Biochemist: The target is a bacterial DUF6810 domain-containing protein, possibly just one domain of it: MKRILLITLLILVFACGEETSSSSENTPVKKITDSGKKFSIENLKKIGFKQNYEYKVEDLPGAVSAYFGFMKNDLGEPEDYEIRFYSNHSDAVQKGKQYVDNATGENGCISKDCALWKEDLKHRIQMYDLGTLYPKYMNYIVHNNFILMCPGYTESEALIKCTIVIEKLNQ

The starting design is a 66-residue minibinder: MNERLFELAEKYFEDKISPEEIDELMSYLLEDPDALEVISEEYPDEDMDDLYYFYEKRVEFDRYNQ

This is the structural model for those sequences.
């Protein structure tokens, strides 16, 4: 009698339990943010950025300076970043975003034929085990007066790494 | 002599090294296979893993024709 009814109720509970994921997954990470502050490379160095190389930016429209370097993650492992500074947020968005879109992500350019900024192109290319070349930086954030380009195997992983750095910077 | 090498390494660890001095430091590291070990013995409290990684990245960037 009740044994069949109990089995039916368990099935209904499974069916009813899956519909309610609601609103927390609908908050995407913002890739363009502005707190009104102006940052420099010295601010990044204070949170552990190790500057390795400074780029010549004559052919990067609107950029004031640009750097390659690395920061240690929570496991103590170095991770590579490129940082492009602009005079203000508007310049970073209006002049910088097109260039970083071209250089990053699964569809990022890895050849001089398609790169908008061709100087030091090899610094933005990653080689995997089979010799296949990919963009080194799979995502970016435009924050205030700079663009941070972040490493990862996927655009999602790289965006998470970007947000960790930006959160450290704004503490 | 090691005196210049140590001066450059100190500037590197203190984030006071200029671009020209970075190039000079890298030339020491490229030409002398013992230079990294010599620095590590003189500066045992410094983060040599950062310097090793820094060096590897500068070497990695050479000779790609695009």
């Amino acid at each position: 009698m009740k044994r069949i009814l109990l089995i039916t109720l368990l099935i209904l509970v499974f069916a009813c339990g899956e519909e309610t994921s609601s609103s927390s997954e609908n908050t995407p990470v913002k890739k363009i943010t502005d707190s009104g502050k102006k940052f420099s490379i010295e601010n990044l160095k204070k949170i552990g950025f190790k500057q390795n190389y400074e780029y010549k930016v004559e052919d990067l429209p609107g950029a004031v300076s640009a750097y390659f370097g690395f920061m240690k993650n929570d496991l103590g492992e170095p991770e590579d970043y490129e940082i492009r500074f602009y005079s203000n947020h508007s310049d970073a968005v209006q002049k910088g975003k097109q260039y970083v879109d071209n250089a990053t992500g699964e569809n990022g350019c890895i050849s001089k034929d398609c790169a908008l900024w061709k100087e030091d192109l090899k610094h933005r290319i990653q080689m995997y085990d089979l010799g296949t070349l990919y963009p080194k930086y799979m995502n970016y954030i435009v924050h205030n007066n700079f663009i941070l380009m972040c490493p990862g195997y996927t655009e999602s992983e790289a965006l998470i790494k970007c947000t960790i750095v930006i959160e450290k910077l704004n503490q | 002599m090691n005196e210049r090498l140590f001066e450059l390494a100190e500037k590197y660890f203190e984030d006071k090294i200029s671009p020209e001095e970075i190039d000079e430091l890298m030339s020491y590291l490229l030409e002398d296979p013992d230079a990294l070990e010599v620095i590590s013995e003189e500066y045992p409290d410094e983060d040599m893993d950062d310097l090793y990684y820094f060096y590897e990245k500068r070497v990695e960037f050479d000779r790609y024709n695009q």

Where does it sit on the target?

Structural biologist: Against a set of strands bearing Lys50, Asn52, Phe68, Phe70 and Asp80, and beside the helical residues Lys122 and His123. The structures and binding effects here are all computed, so they are plausible estimates rather than measurements.

Biochemist: Binder Phe54, in helix 4, rests against target Asn52 and Phe70, with a backbone hydrogen bond to Asn52. What happens to binding on changing Phe54 to Ala?

Structural biologist: Predicted binding increases greatly, and this variant becomes the parent, the design that further changes build on. Alanine keeps the hydrogen bond and the Phe70 contact. Binder Ile22 now reaches target Gln51 and Asn52, and binder Asp50 meets target Lys50. The bulky ring was probably holding the surfaces apart.

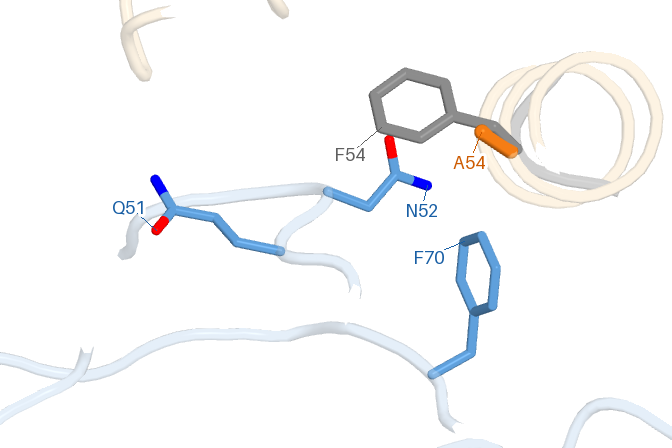
Phe54 to Ala, with the old side chain gray, the new one orange, and target Gln51, Asn52 and Phe70 blue. Here and below, any dashes link polar atoms that lie close in one sampled model; some don't hold up in repeat predictions, and the text doesn't count them.

Biochemist: True or false: changing that Ala54 to Leu, beside target Asn52 and Phe70, costs some binding.

Structural biologist: True in the prediction, so alanine stays. Leucine touches both residues, but binder Ile22 loses target Asn52, and binder Asp15 and Asp50 lose target Lys50. Again, bulk here seems to cost contacts elsewhere.

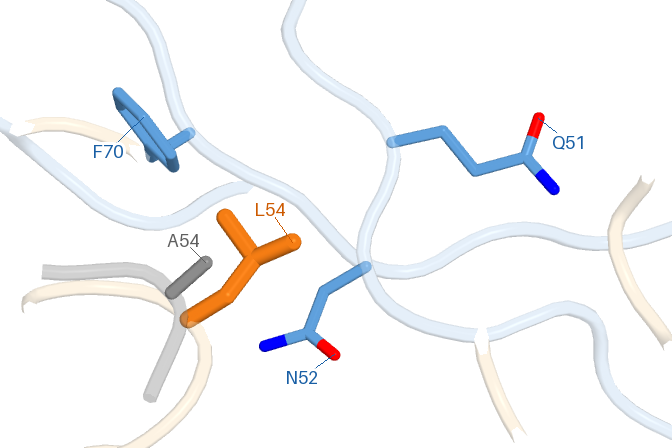
Ala54 to Leu, with target Gln51, Asn52 and Phe70.

Biochemist: Binder Tyr53, in helix 4, lies against target Phe70, Pro78 and Asp80 and hydrogen-bonds to Asp80. Claim: Tyr53 to Leu binds better than the parent. Agree or disagree?

Structural biologist: Disagree; it is predicted to bind far worse. The binder cannot be placed reliably, so its new contacts are unknown. Leucine is hydrophobic but lacks both the flat ring and the hydroxyl, which may explain the loss.

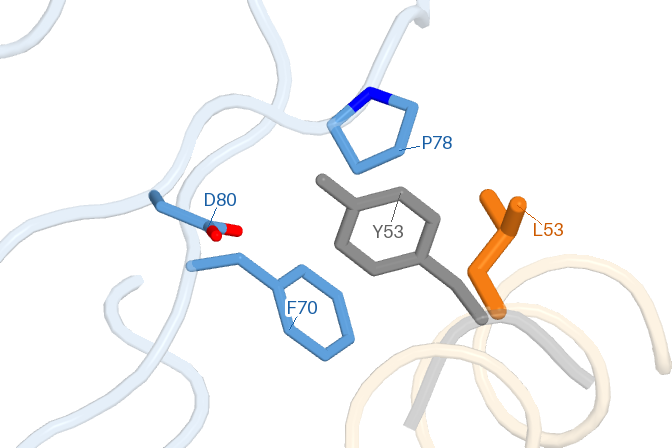
Tyr53 to Leu, with target Phe70, Pro78 and Asp80.

Biochemist: Is binding preserved with a polar residue facing that same patch, Tyr53 to Asn?

Structural biologist: No, predicted binding drops sharply, again with no trustworthy placement. Asparagine can form hydrogen bonds, but is probably too short to cover target Phe70 and Pro78 while reaching Asp80. Tyrosine stays.

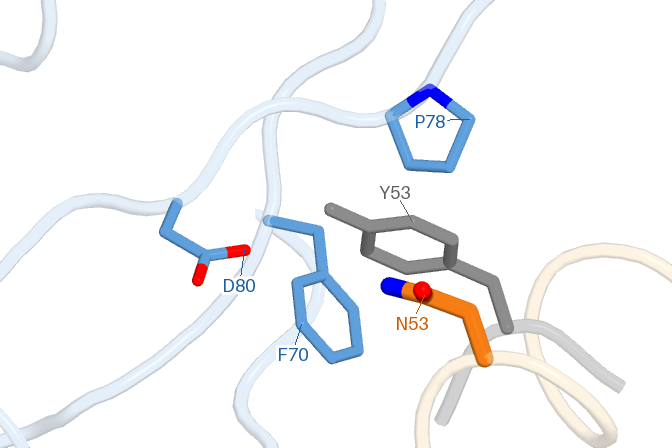
Tyr53 to Asn, with target Phe70, Pro78 and Asp80.

Biochemist: Binder Val59, in helix 4, has no lasting contact with the target. Is Val59 to Thr a gain-of-affinity change?

Structural biologist: No, it reduces predicted affinity. Threonine makes no lasting contact either, so the interface contacts don't explain this.

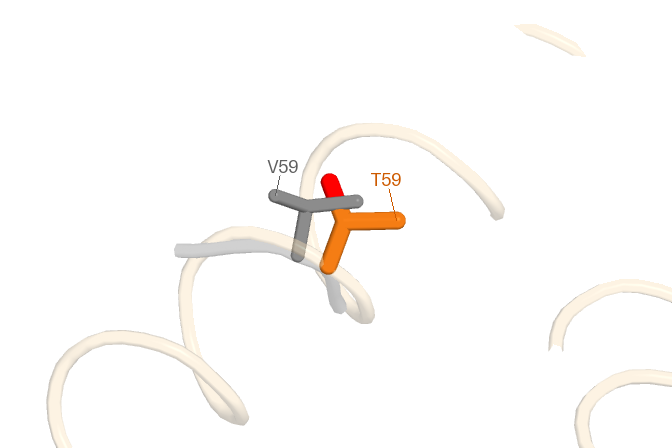
Val59 to Thr, with no target residue near enough to draw.

Biochemist: Binder Phe61, also in helix 4, nestles against the target's Tyr53, Phe68 and His123. What happens with Phe61 to Gln?

Structural biologist: Modelled binding decreases. Glutamine still touches target Phe68 and His123 but loses the target's Tyr53. This aromatic cluster likely suits a ring better than a flexible, polar amide.

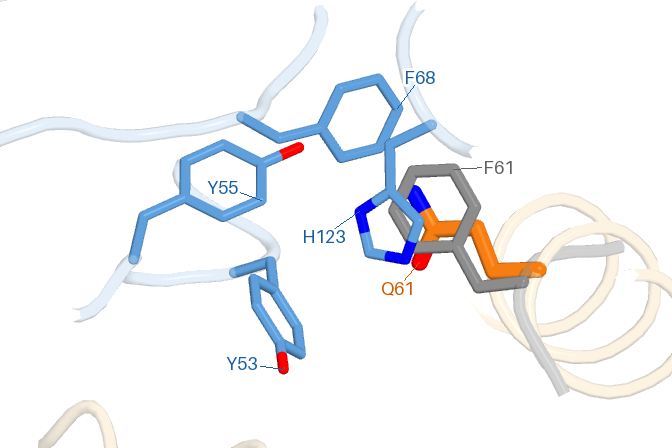
Phe61 to Gln, with target Tyr53, Tyr55, Phe68 and His123.

Biochemist: Binder Pro19, in helix 2, only grazes target Gln51 and Glu54. True or false: Pro19 to Ser weakens binding.

Structural biologist: False; it gains predicted binding and joins Ala54 in the parent. Serine hydrogen-bonds to both residues and sits against Glu54. Unlike proline, it has hydrogen-bond donors, which probably suit this polar spot.

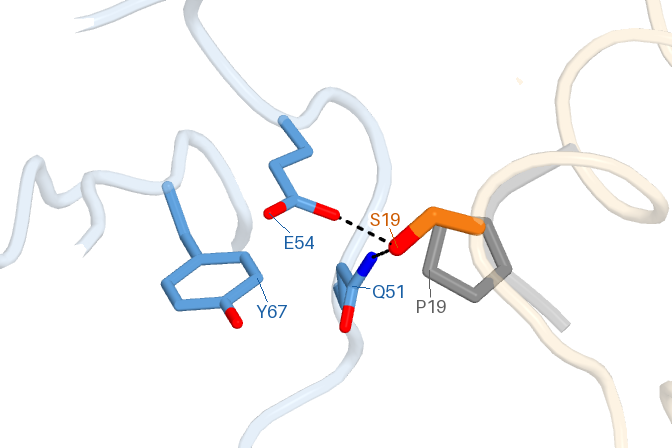
Pro19 to Ser, with target Gln51, Glu54 and Tyr67.

Biochemist: Asp15, in a binder loop, forms a salt bridge with target Lys50. Claim: Asp15 to Asn makes a better binder. Do you agree?

Structural biologist: Agreed, it is expected to bind better, and it becomes the parent. Asparagine contacts target Lys45 and Lys50 and hydrogen-bonds to the backbone of Lys45 and Phe49. Its amide can donate to backbone carbonyls, as aspartate cannot, which may outweigh the salt bridge. Elsewhere, binder Ile17 gains a backbone hydrogen bond to target Lys45, binder Asp47 pairs with target Lys72, and binder Tyr64 meets target His123, though binder Lys57 loses its packing against target Asp80.

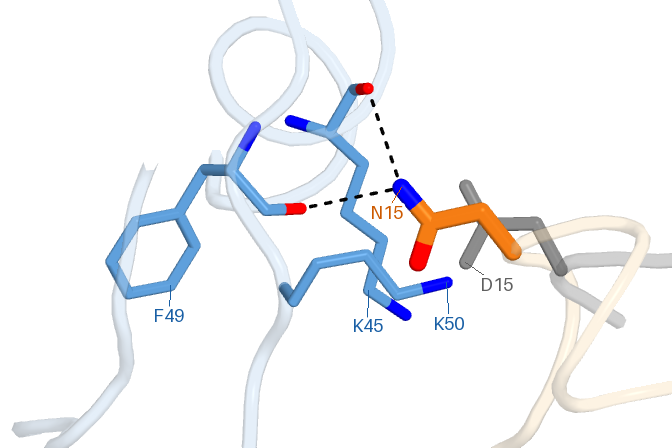
Asp15 to Asn, with target Lys45, Phe49 and Lys50.

Biochemist: Binder Ala54 touches target Phe70 and has its backbone bond to Asn52. Does binding survive Ala54 to Ser?

Structural biologist: Yes, predicted binding is essentially preserved. Serine keeps the bond but not the Phe70 contact, suggesting that smallness is what matters most. A tie leaves the parent unchanged.

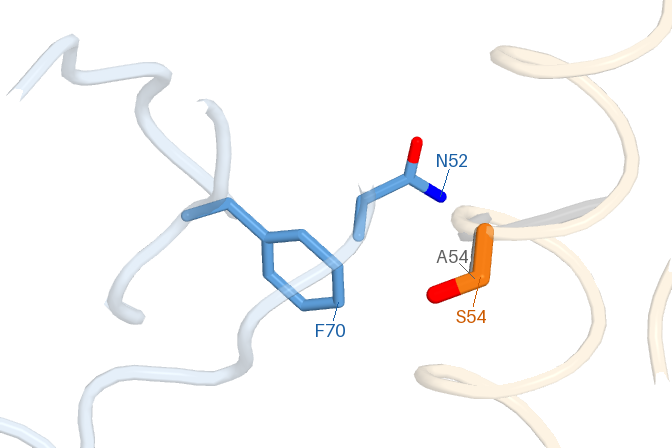
Ala54 to Ser, with target Asn52 and Phe70.

Biochemist: Ile17, in a binder loop, makes that backbone hydrogen bond to target Lys45. Does Ile17 to Glu raise affinity?

Structural biologist: No, computed affinity is about the same. Glutamate keeps the bond, which presumably depends little on the side chain.

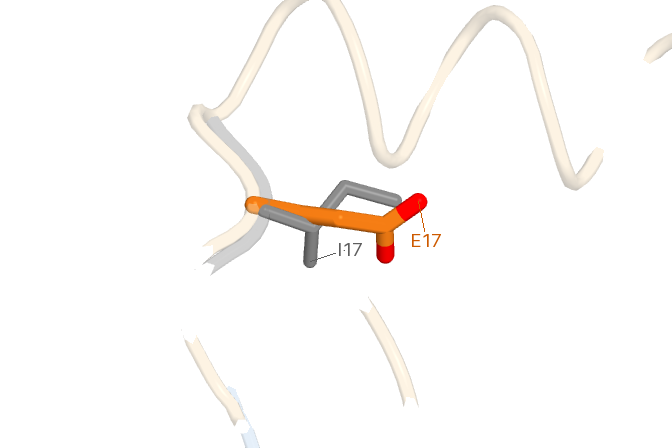
Ile17 to Glu, with no target residue close enough to show.

Biochemist: Binder Arg58, in helix 4, hydrogen-bonds to target Asn52, including its backbone, and leans on the target's Tyr53. What does Arg58 to Ala do to binding?

Structural biologist: Predicted binding stays put, although alanine holds none of those contacts. Perhaps arginine's bonds only just repay the cost of ordering a long side chain and stripping its water.

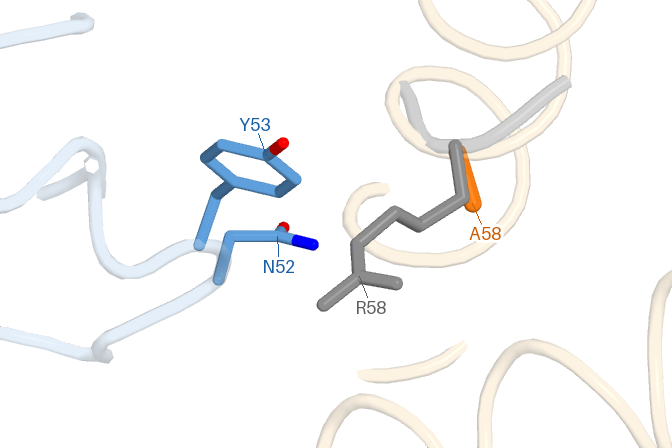
Arg58 to Ala, with target Asn52 and Tyr53.

Biochemist: Asp47, in a binder loop, has the salt bridge to target Lys72. True or false: Asp47 to Glu sacrifices some binding.

Structural biologist: False; binding is predicted to hold. The bridge goes, as does the packing of binder Asn15 and Asp50 against target Lys50 and of binder Ala54 against target Phe70. These contacts seem to have some slack.

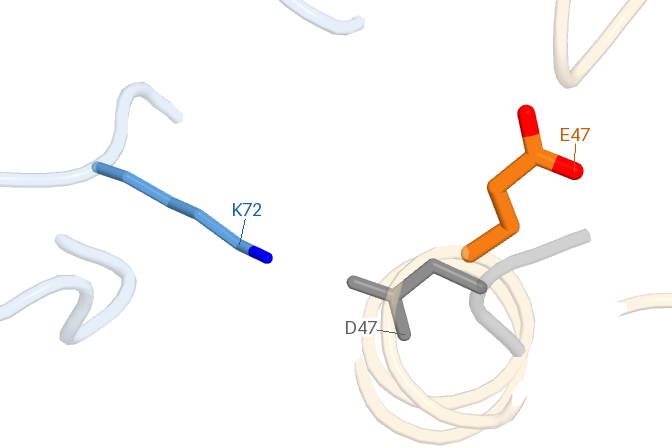
Asp47 to Glu, with target Lys72.

Biochemist: Binder Asn15 bonds to the target backbone at Lys45 and Phe49 and touches Lys45 and Lys50. Claim: Asn15 to Leu improves on the parent. Agree or disagree?

Structural biologist: Disagree; modelled binding is worse. Leucine still touches target Lys50 but cannot make the amide's bonds. Binder Tyr12 also loses its hold on target Lys50, and binder Ile17 its bond to target Lys45. A new salt bridge from binder Asp50 to target Lys50 apparently cannot compensate. Asparagine probably anchors this whole stretch.

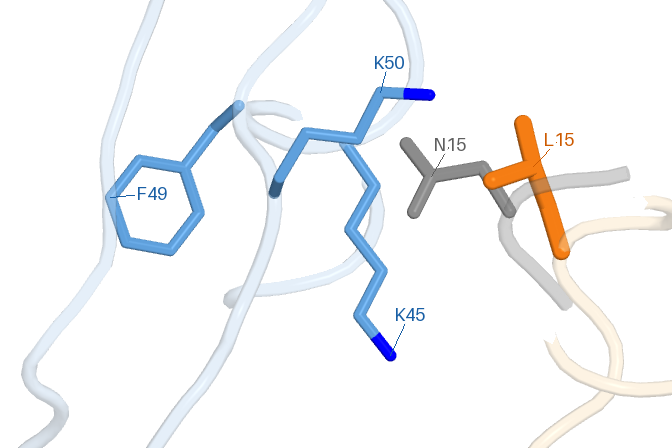
Asn15 to Leu, with target Lys45, Phe49 and Lys50.

Biochemist: Changing binder Asp47 to Asn removes the charge paired with target Lys72. Is binding preserved?

Structural biologist: Yes, essentially, in the prediction. Asparagine only brushes that lysine. As with glutamate, the bridge looks dispensable, perhaps because water competes for both charges.

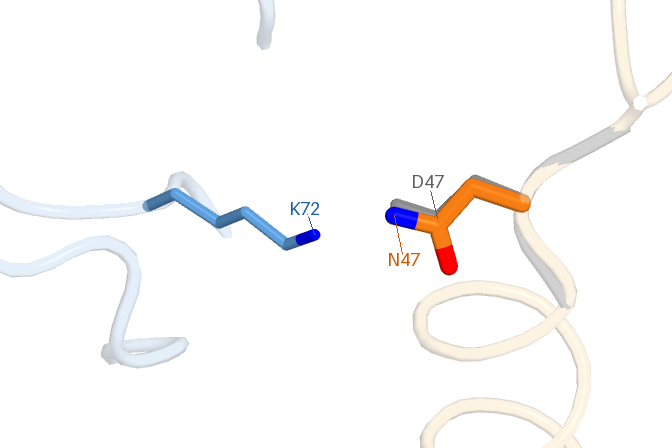
Asp47 to Asn, with target Lys72.

Biochemist: Binder Tyr12, in helix 1, lies against target Lys50 and makes a backbone hydrogen bond to it. Is Tyr12 to Asp a gain in affinity?

Structural biologist: No, expected affinity is about unchanged. Aspartate keeps the backbone bond and swaps the packing for a salt bridge to the same lysine, seemingly an even trade.

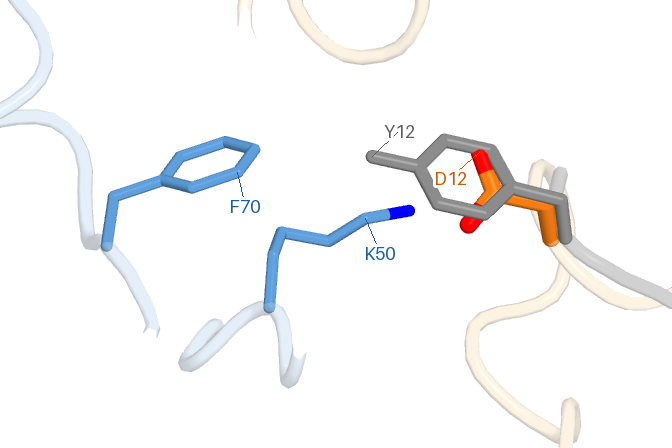
Tyr12 to Asp, with target Lys50 and Phe70.

Biochemist: Binder Ile22, in helix 2, sits against target Gln51 and Asn52. What happens with Ile22 to Glu?

Structural biologist: Predicted binding decreases. Glutamate keeps the Asn52 contact but loses Gln51. Even polar residues offer surface to pack against, and a branched hydrocarbon probably fits here better than a charge that prefers water.

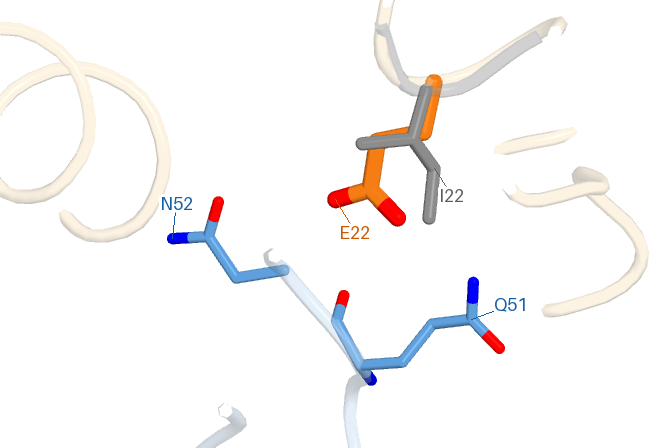
Ile22 to Glu, with target Gln51 and Asn52.

Biochemist: Binder Tyr64, in helix 4, contacts target Lys122 and His123. True or false: Tyr64 to Met costs binding.

Structural biologist: False; computed binding stays about level. Methionine keeps both contacts and adds a backbone hydrogen bond to Lys122, so the ring appears optional.

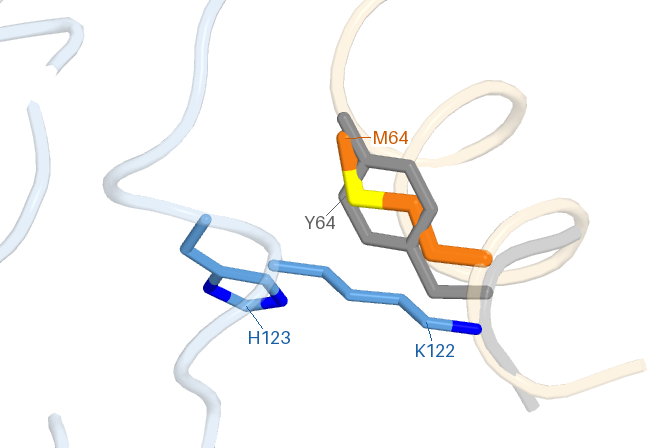
Tyr64 to Met, with target Lys122 and His123.

Biochemist: Binder Tyr12 still has its packing and backbone bond with target Lys50. Claim: Tyr12 to Leu binds better than the parent. Agree?

Structural biologist: Disagree; they are predicted to be about equal. Leucine has no persistent target contact, while binder Asp50 switches from packing against target Lys50 to a salt bridge with it. Either that compensates or Tyr12 contributes little.

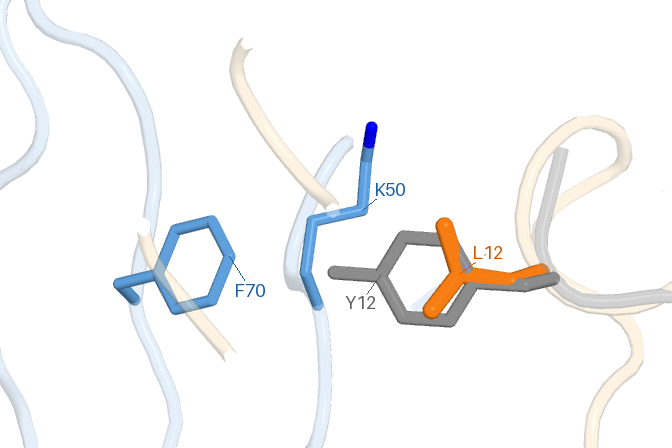
Tyr12 to Leu, with target Lys50 and Phe70.

Biochemist: Which design comes out best overall?

Structural biologist: The one combining Phe54 to Ala, Pro19 to Ser and Asp15 to Asn. It is predicted to bind far better than the start, with a confidently modelled interface. Its sequence is: MNERLFELAEKYFENKISSEEIDELMSYLLEDPDALEVISEEYPDEDMDDLYYAYEKRVEFDRYNQ

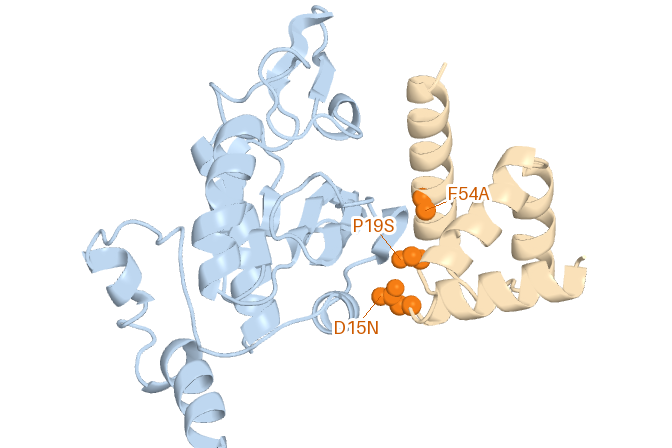
The final complex, with the target pale blue, the binder pale orange, and side chains that differ from the start as orange spheres.

Biochemist: So what does this target want from a binder?

Structural biologist: The predictions favor two aromatic residues on binder helix 4: tyrosine at 53, covering target Phe70 and Pro78 while bonding to Asp80, and phenylalanine at 61, against target Tyr53, Phe68 and His123. Binder position 54 does best small, as alanine or serine. They also favor hydrogen-bond donors, with asparagine at binder position 15 for the target backbone and serine at 19 for target Gln51 and Glu54, along with packing from binder Ile22.

Binder positions 12, 17, 47, 58 and 64 tolerate the replacements tried singly, so a visible contact need not be an important one. The predictions argue against bulk at 54, losing the ring at 53 or 61, aspartate or leucine at 15, proline at 19, glutamate at 22 and, though it makes no lasting target contact, threonine at 59.